Fitting a nanobody to a bacterial transporter-associated domain

How does a binder grip a surface where greasy side chains sit among acids and amides? Covering the nonpolar groups is favorable, but burying their polar neighbors costs energy unless they find new partners. This is the problem posed by our target, a transporter-associated domain-containing protein from Sphingobacterium sp. dk4302. All structures and binding effects here are computed, and none has been measured.

Target sequence: MYFDDVQIRQREDGSYVIDGSYQLDDFIELFKINLTEDDEDEIGNLTTVAGLVFLLLDHIPEEGEQVVYKNLEFEVLDMDGHRIDKLIVNVQNESSDETANID

Starting nanobody: QVQLQESGGGLVQAGGSLRLSCAASGRTSDINRVGWFRQAPGTEREFVAAIWWETGNTYYADSVKGRFTISIDKAKNTVYLQMNSLKPEDTAVYYCAANALIGRYRLKEYWGQGTQVTVSS

Folding the sequences together gives this model.
Amino acid sequence: MYFDDVQIRQREDGSYVIDGSYQLDDFIELFKINLTEDDEDEIGNLTTVAGLVFLLLDHIPEEGEQVVYKNLEFEVLDMDGHRIDKLIVNVQNESSDETANID
Amino acid sequence: QVQLQESGGGLVQAGGSLRLSCAASGRTSDINRVGWFRQAPGTEREFVAAIWWETGNTYYADSVKGRFTISIDKAKNTVYLQMNSLKPEDTAVYYCAANALIGRYRLKEYWGQGTQVTVSS
């Protein structure tokens, strides 16, 4: 998957830099995140990726804080006041399909 | 908590090879991802390579692709960095770093002390 736009950019090491304001529904579709019914109950009211990270951290973060959710790792890259401005996302692809045959 | 110990650094001539080891101890079952980073004097620390503990998936910086290989021996809780075709610009202190679960979602980052690699021309 190759993706490069204003709100998301892939870096040389394979990680992504993403605006915290990126829409959560679009993010879920882009990274093909599989949500259970319980997951949708927990996160279904959230609108942005930053909102998801706030939920997982359960406090206003400092830069460098990290969480894992499904096959994704998030790190807070940049804060603008109390708002997450940018995140780093690392994706763990499944070795059978995602790493061998993507693209 | 996780402790990391690097080894295998040293002096090598250009074109040579070295294998670095990163031995992990403590709560190693919680490790998510392990990486190698390097820092030359007067520069920022830079990413070299990473491996996902569970799947063995690997990622490399462009500057080392084709020359370096990261691998894992889960039985020994050890991650290796095989460095081939070394160049003087590979000279740096190499650090092993890992992140590991400390809760349902939260990760904590752990670093080794570093090992010096010097590549002479």

Residues are numbered sequentially along each chain, without an antibody numbering scheme. Every replacement is made in the binder, and each trial is compared with the best design so far.

1. In CDR2, the binder's Trp52 lies against target Asn90, Val91 and Gln92. What does W52L do? Prediction: binding is reduced. Leucine keeps only Gln92, and the binder's Thr55 and Asn57 lose hydrogen bonds to the same stretch of target. A broad ring probably covers this strand better than a small branched side chain.

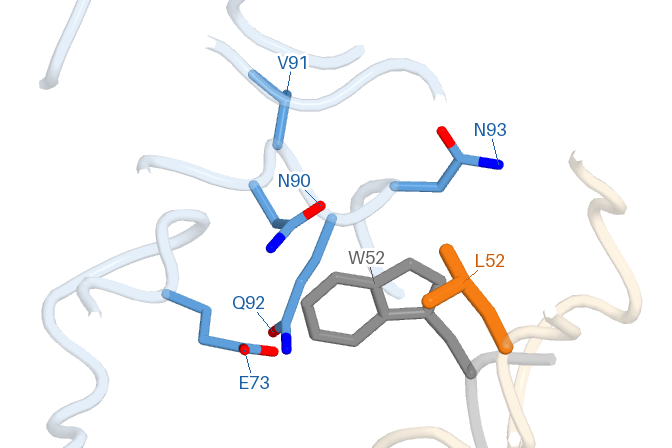
W52L near target Asn90, Val91 and Gln92, with the old side chain gray, the new one orange and target residues blue. Throughout, dashed lines are the polar contacts of just the one model drawn; the text follows the consensus of the predictions, so the two can differ.

2. The binder's Trp52 rests on that strand, while Arg106 in CDR3 leans on target Leu57. How does W52Y/R106Y fare? Prediction: the pair impairs binding. Tyr52 hydrogen-bonds to target Glu73 but gives up Asn90 and Val91, while Tyr106 keeps Leu57 and bonds to target Glu65. The added bonds may not repay the lost packing, though either replacement could be responsible.

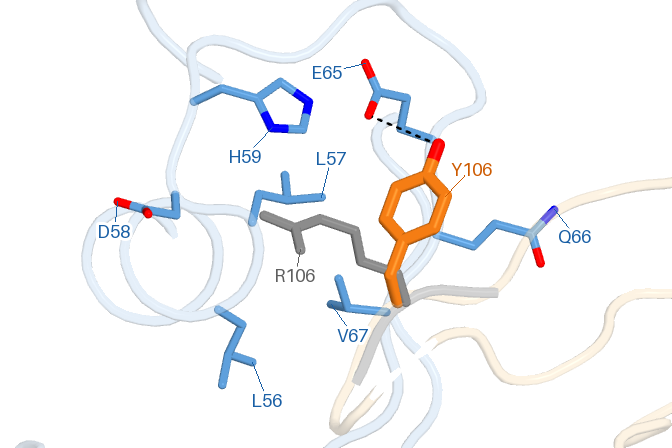
R106Y beside target Leu57 and Glu65.

3. The binder's Trp52 has target amides, Asn90 and Gln92, among its partners. What follows from giving it an amide of its own, with W52N? Prediction: binding is sharply reduced. The model finds no reliable placement for the binder. As with leucine, the likely cause is loss of the ring's wide surface.

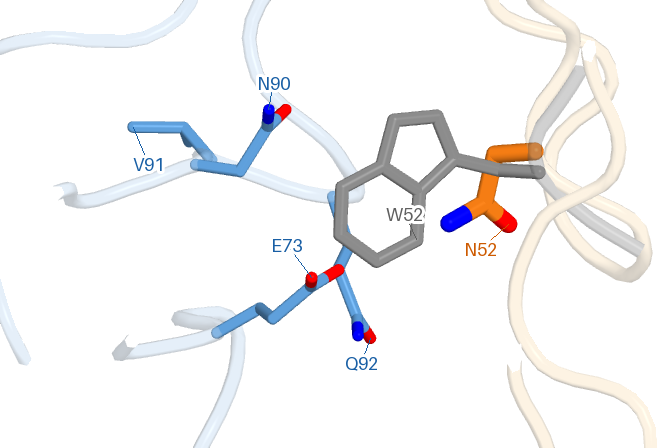
W52N with target Glu73, Asn90, Val91 and Gln92.

4. Tyr59, in the binder's CDR2, hydrogen-bonds to the backbone of target Val91. What is the effect of Y59N? Prediction: binding is improved, and this becomes the best design so far. Asn59 only grazes target Asp13, while the binder's Trp52 gains packing on target Glu73. A shorter side chain may let the loop settle more comfortably, but the contacts do not establish why.

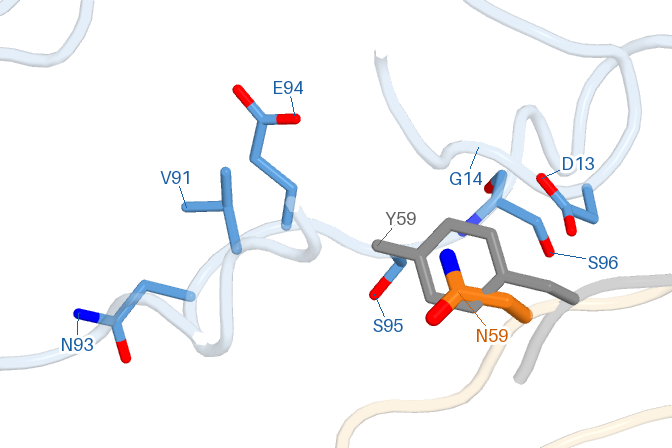
Y59N near target Asp13, Gly14 and Val91.

5. In CDR1, the binder's Asn32 hydrogen-bonds to target Glu73, and in CDR2 Asn57 now rests on target Gln92 and Asn93. What happens with N32F/N57Y? Prediction: binding is greatly impaired. No dependable complex emerges. One or both rings may be too bulky for these positions.

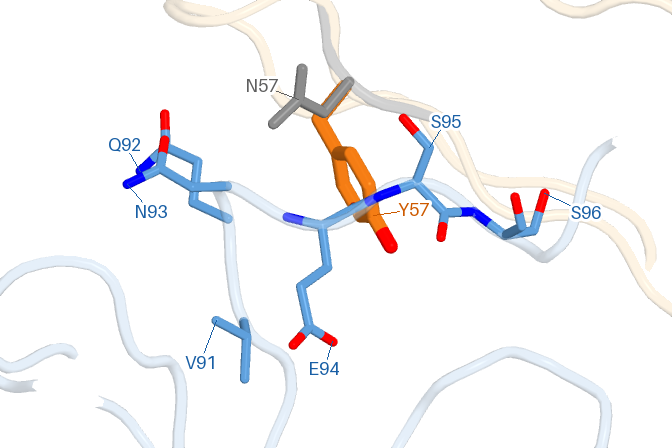
N57Y in an overlay of the two designs, near target Gln92 and Asn93.

6. The binder's Arg33 forms a salt bridge with target Glu73 and touches Asn90. Its Tyr105 lies against target Leu56 and Tyr69, with a backbone hydrogen bond to Val68. What comes of R33M/Y105F? Prediction: binding falls steeply. The binder docks differently, with Met33 on target Phe3 and Val6 and the backbone of Phe105 bonded to target Gln10. Losing the salt bridge is a plausible cause, although the tyrosine hydroxyl disappears at the same time.

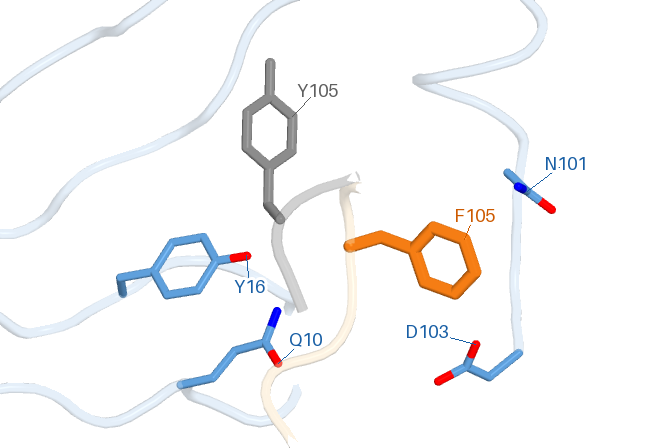
Y105F in an overlay of the two designs, with target Gln10 and Tyr16.

7. The binder's Asn57 contacts target Gln92 and Asn93, and Asn59 brushes target Asp13. How does N57M/N59K compare? Prediction: binding is much reduced. Met57 keeps the same partners and Lys59 bonds to target Asn90, but the binder shifts. Its Asn32 loses the bond to target Glu73, and Arg33 comes away from Asn90. The longer side chains may be displacing useful neighbors.

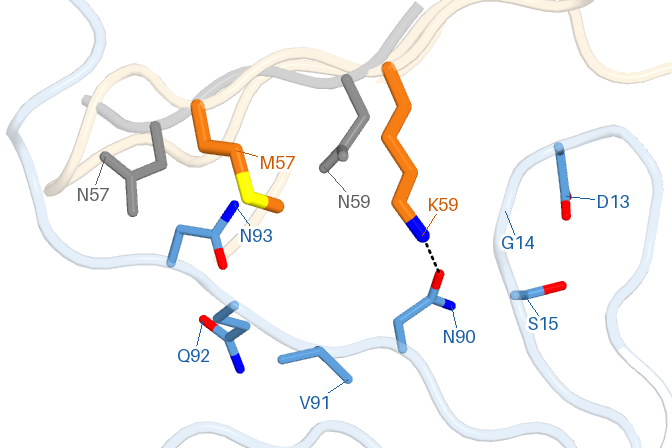
N57M/N59K near target Asp13, Asn90, Gln92 and Asn93.

8. The binder's Arg33 pairs with target Glu73, and Arg106 touches target Leu57. What does R33T/R106Y bring? Prediction: a large drop in binding. The binder has no well-defined position. Tyr106 still allowed docking in trial 2, so suspicion falls on threonine, which lacks the reach and charge for the salt bridge.

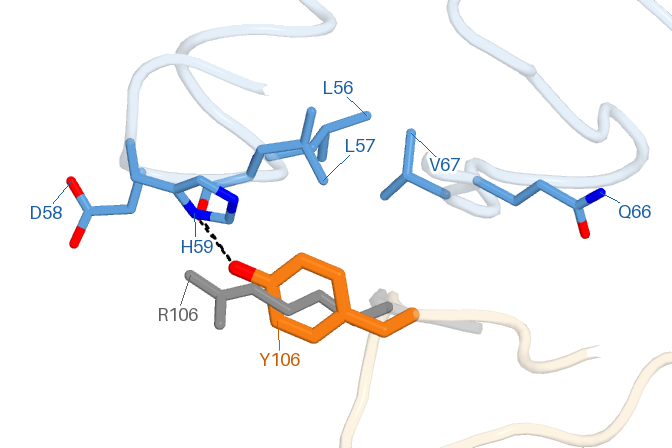
R106Y near target Leu56, Leu57 and His59.

9. Thr58, in the binder's CDR2, makes no lasting contact with the target. Does T58S matter? Prediction: binding is essentially unchanged, and the replacement is not kept. Serine also stays clear of the target, although the binder's Asn59 gains a bond to the backbone of target Asp13. The missing methyl group probably had little to do at the interface.

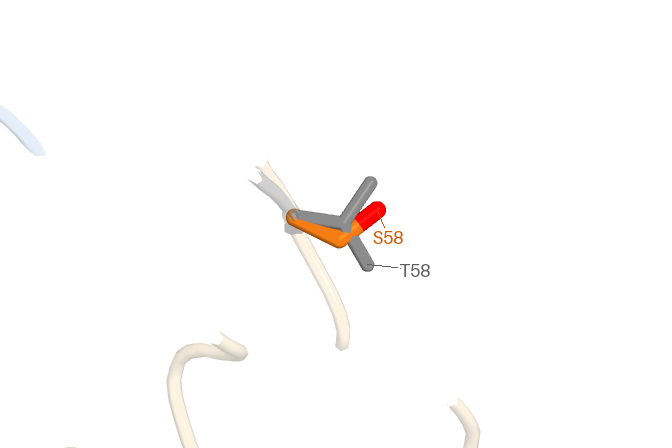
T58S, with no target residue close enough to be drawn.

10. Return to the binder's Arg33, on target Glu73 and Asn90, and Arg106, on target Leu57. What about R33Q/R106T? Prediction: binding is severely impaired. The model cannot place the binder with confidence. Glutamine can donate hydrogen bonds but cannot form a salt bridge, and this pair removes two positive charges facing an acidic protein. Either loss could contribute.

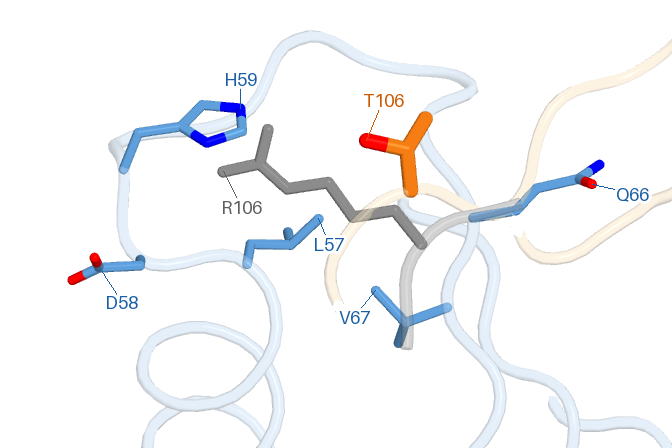
R106T in an overlay of the two designs, near target Leu57 and His59.

11. The binder's Asn57 sits on target Gln92 and Asn93, while Thr58 has no steady partner. Where does N57Q/T58W lead? Prediction: binding stays about the same, so neither replacement is kept. Gln57 bonds to the backbone of target Val91 and Asn93, and Trp58 packs and bonds at target Glu98. That residue lies in a polar tail that may be flexible, which could make contacts there worth little.

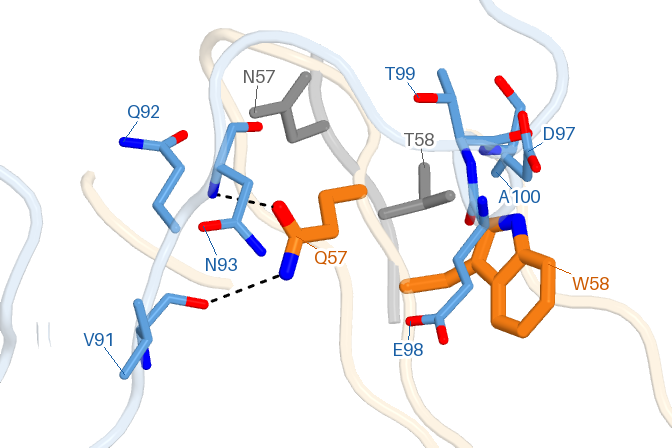
N57Q/T58W beside target Val91, Asn93 and Glu98.

12. What if N57A trims the binder side chain that rests on target Gln92 and Asn93? Prediction: there is no appreciable change in binding, and Asn57 stays. Alanine only skims Gln92, and the binder's Trp52 loses its packing on target Glu73. Neither that contact nor the asparagine amide appears essential.

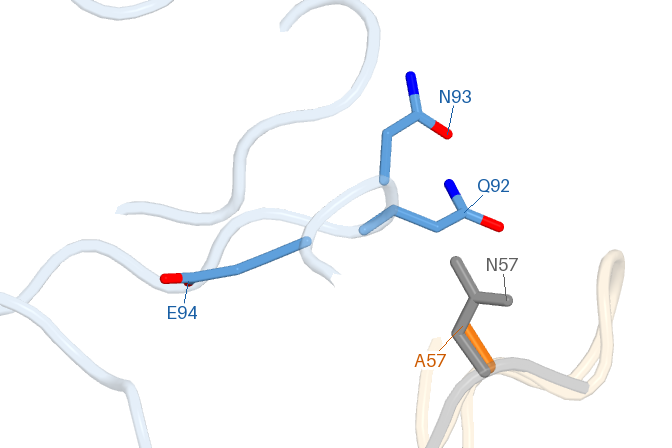
N57A near target Gln92 and Asn93.

13. The binder's Asn59 lightly touches target Asp13, and Tyr105 covers target Leu56 and Tyr69. What is the result of N59R/Y105I? Prediction: binding is reduced. Arg59 bonds to target Asn90 and the backbone of Asp13 and Val91, while the binder's Arg33 and Trp52 lose their packing on Asn90. Ile105 keeps target Leu56 and the backbone bond to Val68, but trades Tyr69 for Val67. Crowding at Asn90 or loss of the ring could explain the decline.

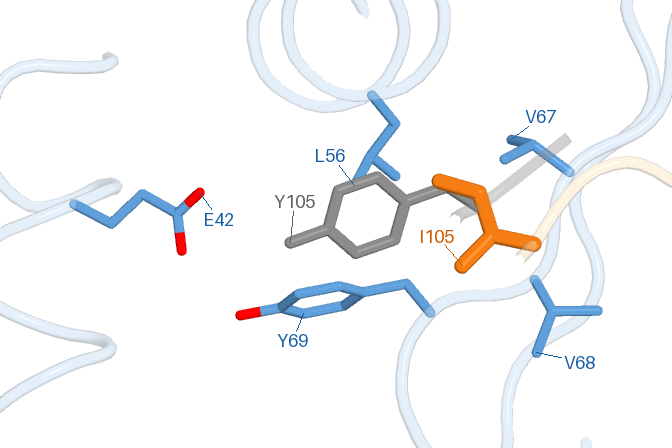
Y105I among target Leu56, Val67, Val68 and Tyr69.

14. The binder's Arg106 rests on a nonpolar partner, target Leu57. How does R106M perform alone? Prediction: it impairs binding. Methionine retains Leu57 and adds target His59, while the binder's Asn57 slips off target Asn93. With local packing preserved, arginine's advantage may be its attraction to the negatively charged target, even without a salt bridge.

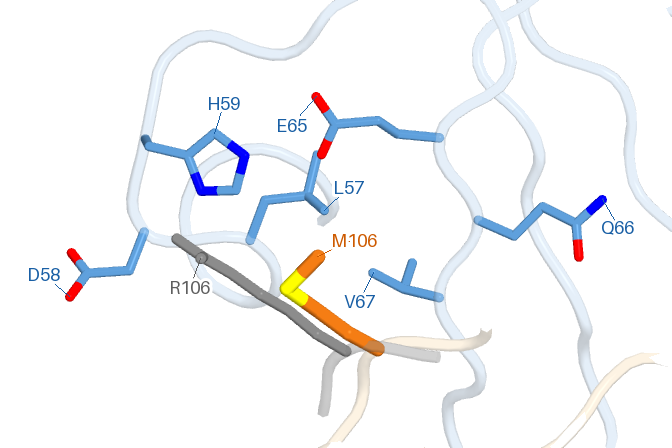
R106M beside target Leu57 and His59.

15. The binder's Asn57 touches target Gln92 and Asn93, and Glu109 in CDR3 hydrogen-bonds to target Gln66. What does N57T/E109R change? Prediction: binding is improved, and both replacements are carried forward. The new side chains make only glancing contacts, while the binder's Arg33 and Asn99 gain packing on target Glu73. Swapping an acid for a base may suit this acidic target, but neither replacement is tested alone.

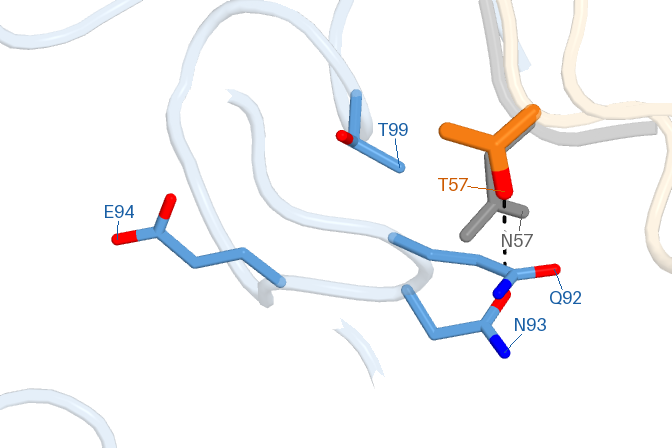
N57T near target Gln92, Asn93 and Thr99.

16. The binder's Asn32 hydrogen-bonds to target Glu73, and Thr55 in CDR2 both bonds to and rests on target Gln92. How does N32V/T55D turn out? Prediction: the pair improves binding and is kept. Both hydrogen bonds go, but Val32 packs on target Val68 and Asp55 stays against Gln92. The binder's Trp52 also reaches Val68, and Arg33 gains a bond to target Asn90. Better cover of the nonpolar Val68 is a reasonable explanation, though the credit cannot be divided.

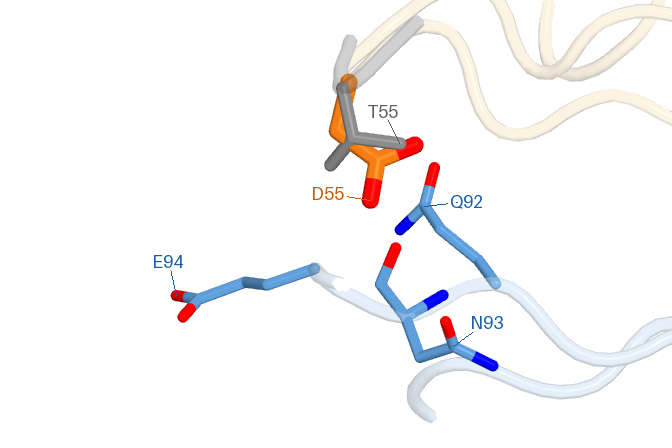
T55D beside target Gln92 and Asn93.

The best design overall carries N32V/T55D/N57T/Y59N/E109R. Its interface is modelled with confidence, and its predicted binding is far better than that of the starting nanobody.

Final nanobody: QVQLQESGGGLVQAGGSLRLSCAASGRTSDIVRVGWFRQAPGTEREFVAAIWWEDGTTNYADSVKGRFTISIDKAKNTVYLQMNSLKPEDTAVYYCAANALIGRYRLKRYWGQGTQVTVSS

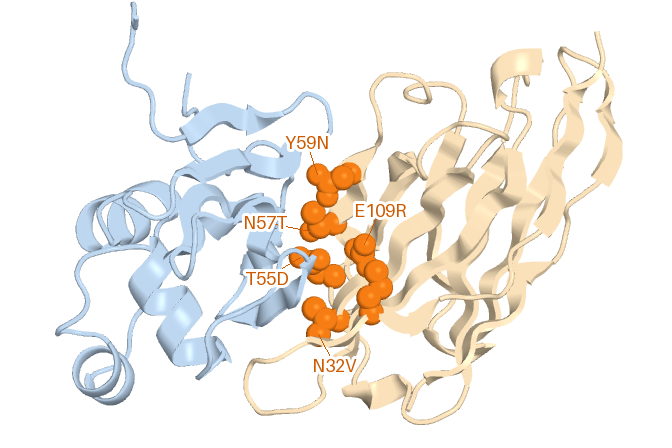
The final complex, with the target pale blue, the binder pale orange and side chains that differ from the start shown as orange spheres.

What does this target want from a binder? The predictions favor a broad aromatic ring at binder position 52, where tryptophan spans target Val68, Leu72, Glu73 and Asn90 through Gln92. They also favor arginine at 33, paired with target Glu73, although its replacements always come with a second change. In CDR3, the binder's Tyr105 and Leu107 combine packing with backbone hydrogen bonds to target Val68 and Gln66, respectively, and arginine is preferred to methionine at 106.

Around this core, the predictions favor asparagine over tyrosine at binder position 59 and, as pairs, Val32 with Asp55 and Thr57 with Arg109. Positions 57 and 58 tolerate some variety. The changes to avoid are shrinking Trp52 or removing the charge at 33 or 106, and long basic side chains at 59 are suspect. Extra hydrogen bonds alone are a poor guide to predicted binding, especially when they come at the expense of existing packing.